Scientist: The target is a type II toxin-antitoxin system RelE/ParE family toxin from Acetobacterium.

Target sequence: MNIQYYDNKIKKICNDHSKAVKELGSQVGQRLHEVLDFINSAETLHDVSQVPAYRLHPLTGDRKGTFAIDLKKMSGFRLILIPVDDEGIEFKSNDLNVIYRTASTIILLEVTKHYD

Starting minibinder: MDEREVERIVREVTEEVRRRVGRDARVSTYVLFKGDRLAILIEIDEDGEEASILILIPKTRGGLSIRIIIIR

Colleague: All the structures and binding outcomes here come from computation, and none is an experimental measurement.

Scientist: What does Lys34Arg/Ile71Val do to the binder?

Colleague: Predicted affinity rises sharply, and this mutant becomes the parent sequence. On strand 1, Arg34 rests against target Glu43 as the lysine did. On strand 4, Ile71 touched target Gln30, while the smaller valine also meets Arg31 and Glu34. It may let the strand settle closer to that helix, though neither change is tested alone.

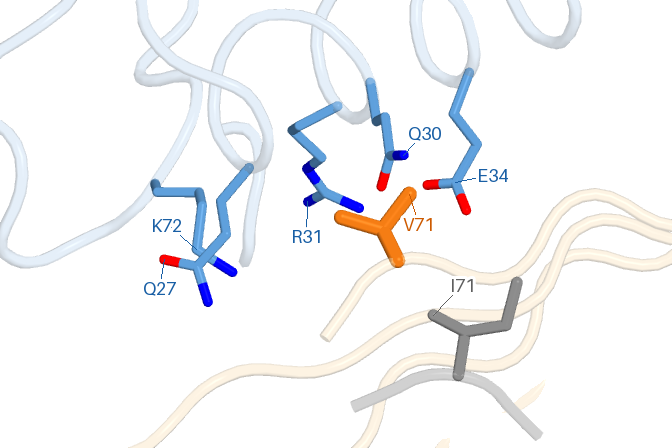
Ile71Val near target Gln30, Arg31 and Glu34, with the old binder overlaid on the new pose, the old side chain gray, the new one orange and target residues blue. Dashes in these pictures mark polar contacts in a single prediction; some don't hold up in repeat predictions, and the text doesn't count them.

Scientist: And adding Gly22Pro/Arg26Glu/Ile69Arg/Arg72Asn?

Colleague: That is predicted to improve binding, so all four changes join the parent sequence. On strand 4, Ile69 lay against target Glu34 and Asp37. Arginine keeps those contacts, reaches His33 and forms a salt bridge with Asp37. A positive charge suits this acidic patch and may explain the gain, but it isn't isolated. Binder positions 22 and 26 make no lasting target contact, and Asn72 retains the backbone hydrogen bond to target Gln27.

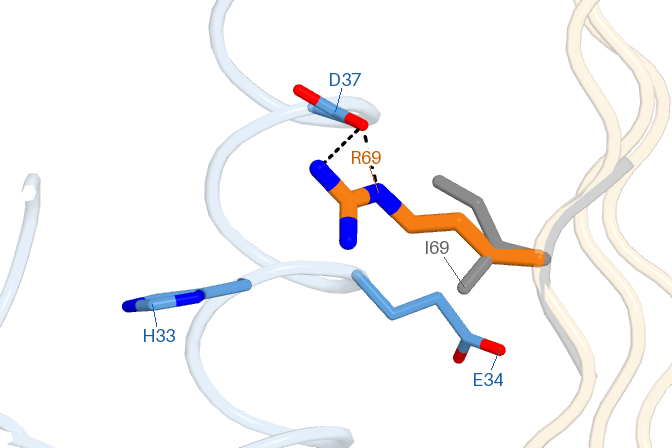
Ile69Arg beside target His33, Glu34 and Asp37.

Scientist: How about Arg34Lys/Leu41Lys/Glu50Tyr/Arg69Thr?

Colleague: Predicted affinity falls steeply, with no reliable bound arrangement, and the parent sequence stays. Leu41, on strand 2, sits among target Phe38, Val51 and Tyr54, where burying a lysine is probably costly. Threonine also cannot replace Arg69's salt bridge to target Asp37, so the blame may be shared.

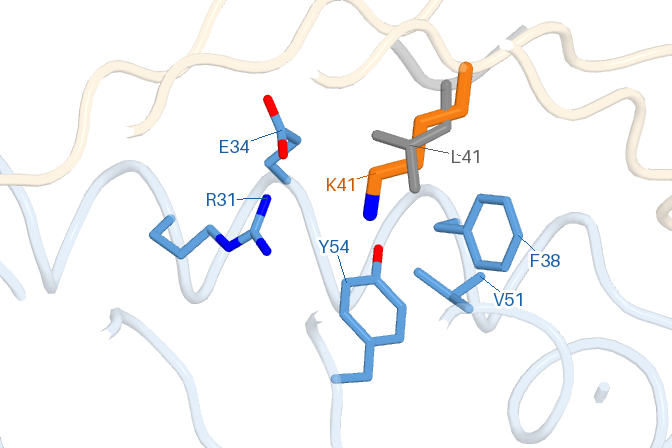
Leu41Lys, placed on the earlier pose, near target Phe38, Val51 and Tyr54.

Scientist: What happens with Ser52His/Arg69His/Val71Gln?

Colleague: It is predicted to impair binding severely. Ser52, on strand 3, hydrogen-bonds to target Arg31 and Glu34; histidine touches both but bonds only to Glu34. His69 trades the salt bridge with target Asp37 for a hydrogen bond, and Gln71 loses target Glu34 while bonding to Arg31's backbone. That arginine also switches its salt bridge from binder Glu43 to Glu50. The rearranged polar network seems a poor substitute.

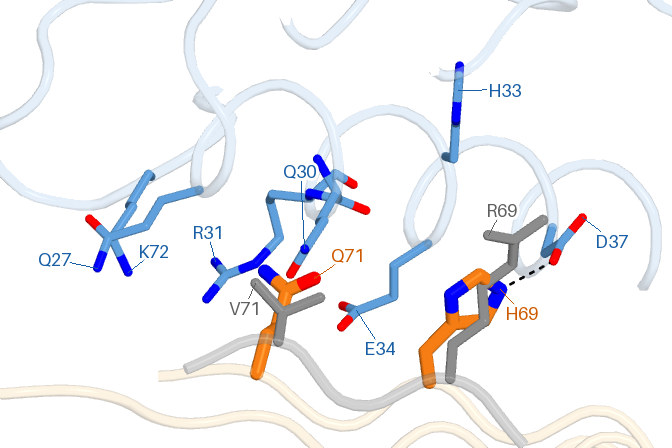
Val71Gln and Arg69His along target Gln30, Arg31, Glu34 and Asp37.

Scientist: What about Leu32Lys/Leu41Arg?

Colleague: Predicted affinity falls a long way, and the binder has no dependable placement. Leu32, on strand 1, contacts target Phe38, Ser41, Ala42 and Asp47, and Leu41 also leans on Phe38. Charged side chains probably cover this largely nonpolar surface badly, even with Asp47 nearby.

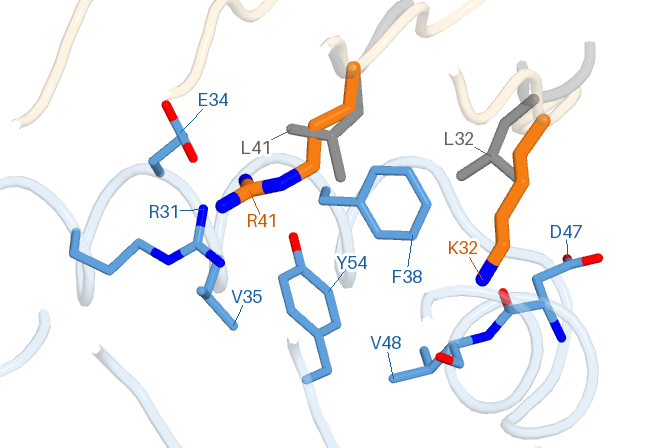
Leu32Lys and Leu41Arg, overlaid on the earlier pose, around target Phe38, Asp47 and Tyr54.

Scientist: Suppose the changes are Arg34Leu/Leu56His/Ile70Ser/Asn72Leu.

Colleague: They are predicted to impair binding greatly, leaving the complex uncertain. In the current parent sequence, Arg34 forms salt bridges with target Glu43 and Asp47, which leucine cannot do. Binder Leu56 and Ile70 only graze target Ser41 and Gln30, respectively, but polar replacements might unsettle the binder's own sheet.

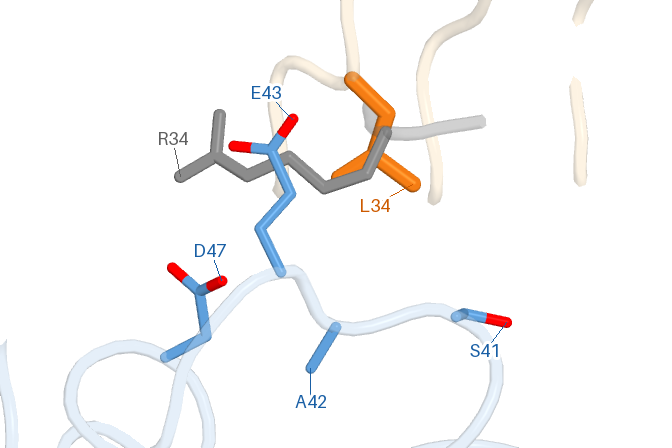
Arg34Leu next to target Ser41, Ala42, Glu43 and Asp47.

Scientist: Where does Glu43Lys/Leu54Met land?

Colleague: Far below the parent sequence in predicted affinity, and in a different pose. Binder Glu43, on strand 2, had a salt bridge with target Arg31, and Leu54, on strand 3, lay against target Glu34, Asp37 and Phe38. Now Lys43 hydrogen-bonds to the backbone of target Tyr5, and Met54 touches target Tyr6. Reversing the charge opposite Arg31 may help displace the binder.

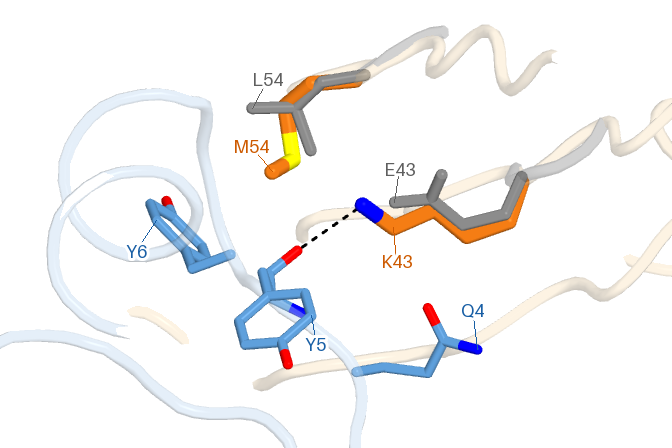
Glu43Lys and Leu54Met near target Gln4, Tyr5 and Tyr6, with the old binder overlaid on the new pose.

Scientist: And Leu32Phe/Ser52Arg?

Colleague: Predicted affinity falls heavily, and no trustworthy pose emerges. Arginine would put bulk and positive charge where the small Ser52 bonds to target Arg31, while phenylalanine might crowd Leu32's place beside target Phe38. Either could be responsible.

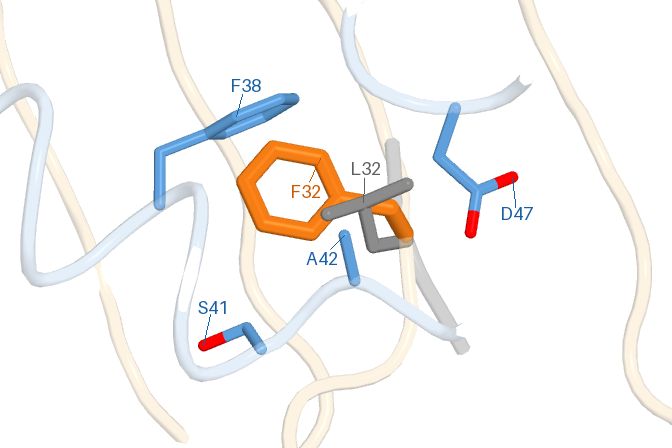
Leu32Phe, set on the earlier pose, beside target Phe38, Ser41, Ala42 and Asp47.

Scientist: What comes of Ile53Tyr/Arg69Trp?

Colleague: This pair is predicted to impair binding badly, with the docking unresolved. Tryptophan removes the charge that pairs with target Asp37. Binder Ile53 only brushes target Glu34, so any harm from tyrosine may come through the binder's fold.

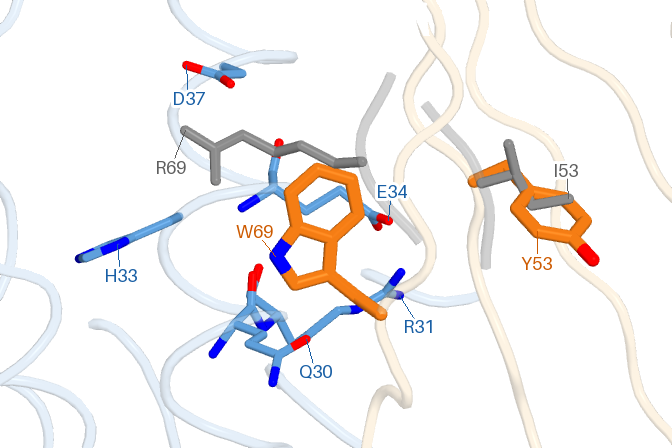
Arg69Trp and Ile53Tyr, placed on the earlier pose, near target His33, Glu34 and Asp37.

Scientist: How does Tyr30Leu/Leu32His/Arg67Lys/Arg69Asn fare?

Colleague: There is a large fall in predicted affinity and no convincing complex. Binder Tyr30 covers target Val51 and Pro52, Leu32 meets target Phe38, and both arginines form salt bridges with target Asp37. The mutant probably weakens nonpolar packing and charge pairing together, although Lys67 stays positive.

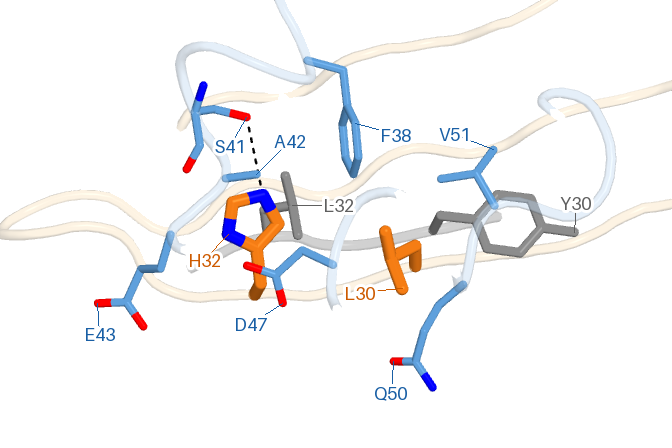
Leu32His and Tyr30Leu facing target Phe38, Asp47, Gln50 and Val51.

Scientist: What about Asp2Ser/Pro58Arg/Ile66Val?

Colleague: Predicted affinity rises, making this the new parent sequence. None of these positions, in a loop and on strands 3 and 4, holds a consistent target contact before or after. Binder Arg34 even loses its salt bridge to target Asp47, so the contacts don't explain the gain.

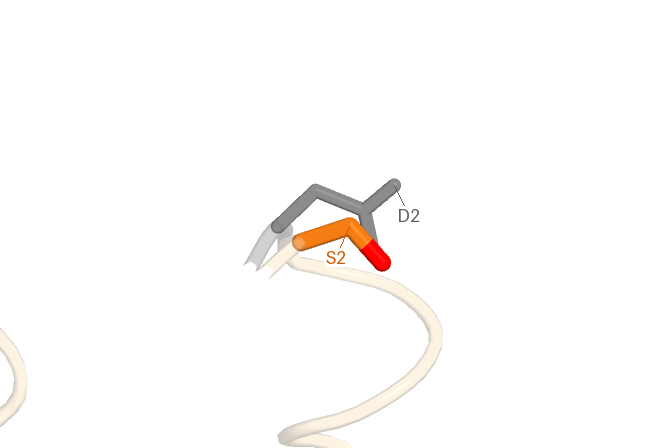
Asp2Ser, with no target residue close enough to draw.

Scientist: And Thr14Val/Pro22Ser on top of that?

Colleague: Predicted affinity is essentially unchanged, so the parent sequence stays. Position 14 is in the binder's first helix and 22 is in a loop. Neither engages the target steadily with either side chain, which fits a neutral result.

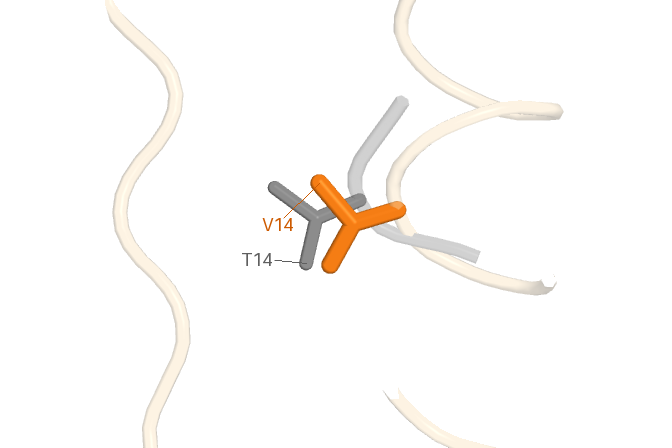
Thr14Val, with no target residue near enough to show.

Scientist: What is the effect of Tyr30Val/Leu54Lys?

Colleague: It is predicted to impair binding strongly, and the pose becomes unreliable. Valine offers less surface than tyrosine to target Val51 and Pro52. Lysine might seem suited to target Glu34 and Asp37, but the leucine it replaces also meets Phe38, and that nonpolar fit may matter more.

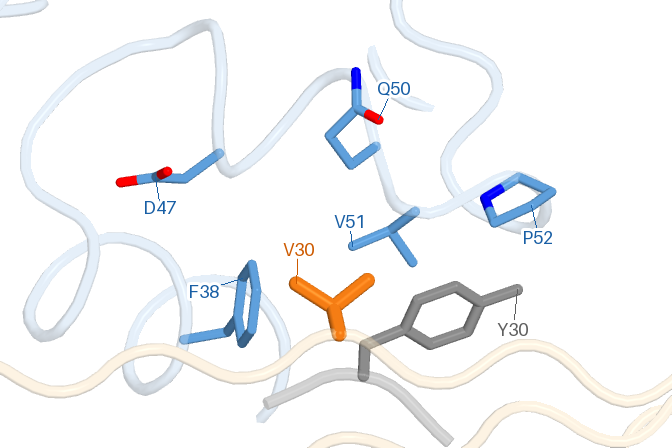
Tyr30Val near target Gln50, Val51 and Pro52.

Scientist: Consider Leu32Tyr/Glu50Asn/Leu54Trp/Ile70Met.

Colleague: Predicted affinity falls sharply, without a credible pose. Both changed leucines touch target Phe38, and large aromatic rings may not fit there. Binder Glu50, on strand 3, hydrogen-bonds with the target loop at Lys72 and Lys73, which asparagine could also disturb.

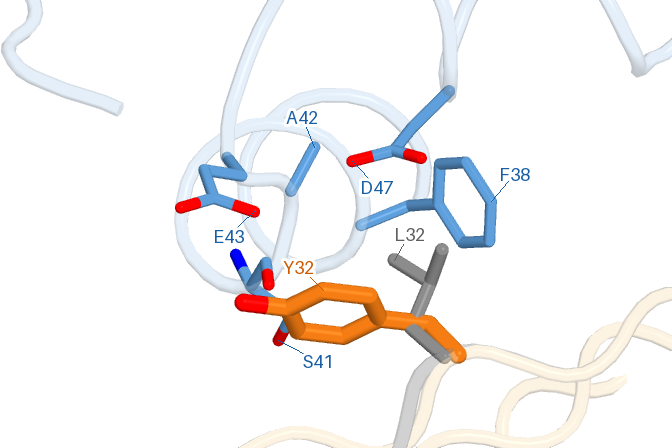
Leu32Tyr, overlaid on the earlier pose, by target Phe38, Ser41, Ala42 and Asp47.

Scientist: What does Leu32Phe/Arg34Asn/Leu54Asn/Arg69Lys give?

Colleague: A steep fall in predicted affinity, with no settled placement. The mutant again alters two leucines around target Phe38, and it removes the charge that pairs Arg34 with target Glu43. Amid so much change, whether lysine alone could stand in for Arg69 remains open.

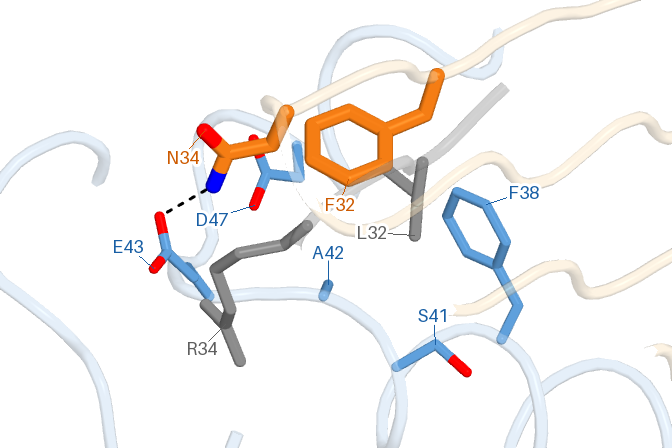
Leu32Phe and Arg34Asn opposite target Phe38, Glu43 and Asp47.

Scientist: How about Gly48Met/Leu54Ile/Leu56Phe?

Colleague: These are predicted to impair binding severely, and the bound geometry is unclear. Isoleucine branches nearer the backbone than Leu54 and may fit target Phe38 less well. Phenylalanine adds bulk where Leu56 now rests on target Asp37, and replacing Gly48, which just skims target Lys73, could strain its loop. Staying hydrophobic is apparently not enough.

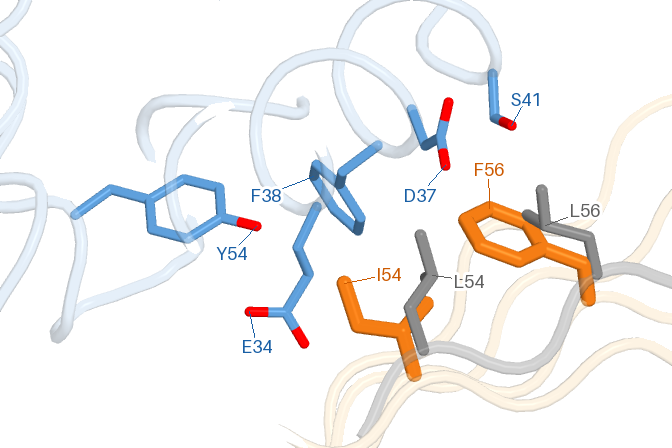
Leu54Ile and Leu56Phe near target Glu34, Asp37, Phe38 and Ser41.

Scientist: And Gly48Val/Leu54Ala/Leu56Lys, at the same positions?

Colleague: Predicted affinity again falls greatly, with no dependable complex. Alanine probably leaves a gap beside target Phe38, and any attraction between Lys56 and target Asp37 fails to compensate. Both mutants also lose the loop glycine, so position 54 cannot take all the blame.

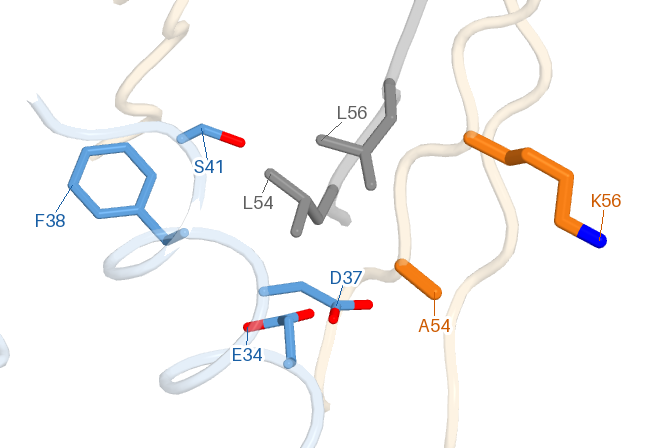
Leu54Ala and Leu56Lys, set on the earlier pose, by target Glu34, Asp37, Phe38 and Ser41.

Scientist: What happens with Leu54Asn/Arg69His?

Colleague: It is predicted to impair binding by a wide margin. Asn54 keeps target Glu34 but loses Asp37 and Phe38. His69 loses target His33 and has a hydrogen bond to Asp37 in place of the salt bridge. Strand 1 contacts shift too: Tyr30 trades target Pro52 for Phe38 and Gln50, Leu32 leaves target Ser41 and Ala42, and Arg34 regains target Asp47. The new contacts seem unable to offset the losses.

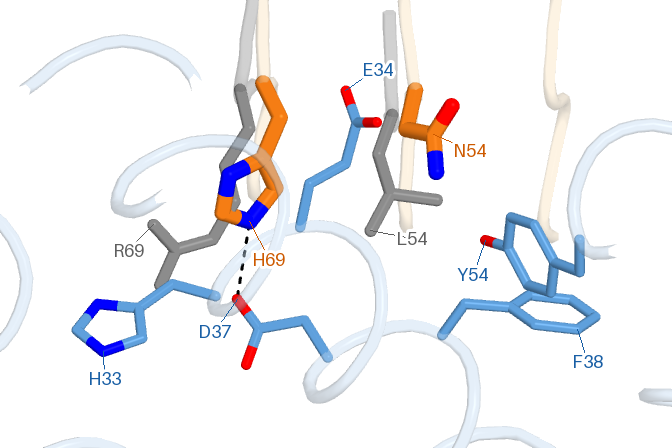
Arg69His and Leu54Asn alongside target His33, Glu34, Asp37 and Phe38.

Scientist: Which design is best overall?

Colleague: The parent sequence carrying Lys34Arg/Ile71Val, Gly22Pro/Arg26Glu/Ile69Arg/Arg72Asn and Asp2Ser/Pro58Arg/Ile66Val. Its predicted affinity is far above the starting design's, and its interface is modelled with confidence.

Final sequence: MSEREVERIVREVTEEVRRRVPRDAEVSTYVLFRGDRLAILIEIDEDGEEASILILIRKTRGGLSVRIRIVN

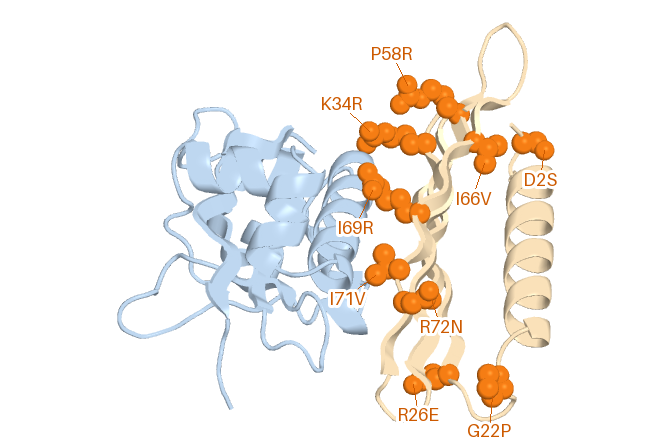
The whole final complex, with the target pale blue, the binder pale orange and side chains that differ from the start as orange spheres.

Scientist: So what does this target want from a binder?

Colleague: The predictions favor a sheet with a nonpolar center: leucines at binder positions 32, 41 and 54 around target Phe38, and Tyr30 over target Val51 and Pro52. Around it, they favor complementary charges, with binder Arg69 against target Asp37, binder Arg34 against target Glu43, binder Glu43 against target Arg31 and binder Asp45 against target Lys73. Compact Ser52 and Val71 fit beside target Arg31 and Glu34, while binder Glu50 holds the target's Lys72 and Lys73 loop.

They disfavor mutants that charge, shrink, enlarge or reshape those central leucines, put bulk at binder position 52, reverse binder Glu43's charge or replace Arg69. Those changes always come with others, so each position's preference is an inference. Positions away from the interface also deserve attention, since one set of changes there raises predicted affinity without adding a contact.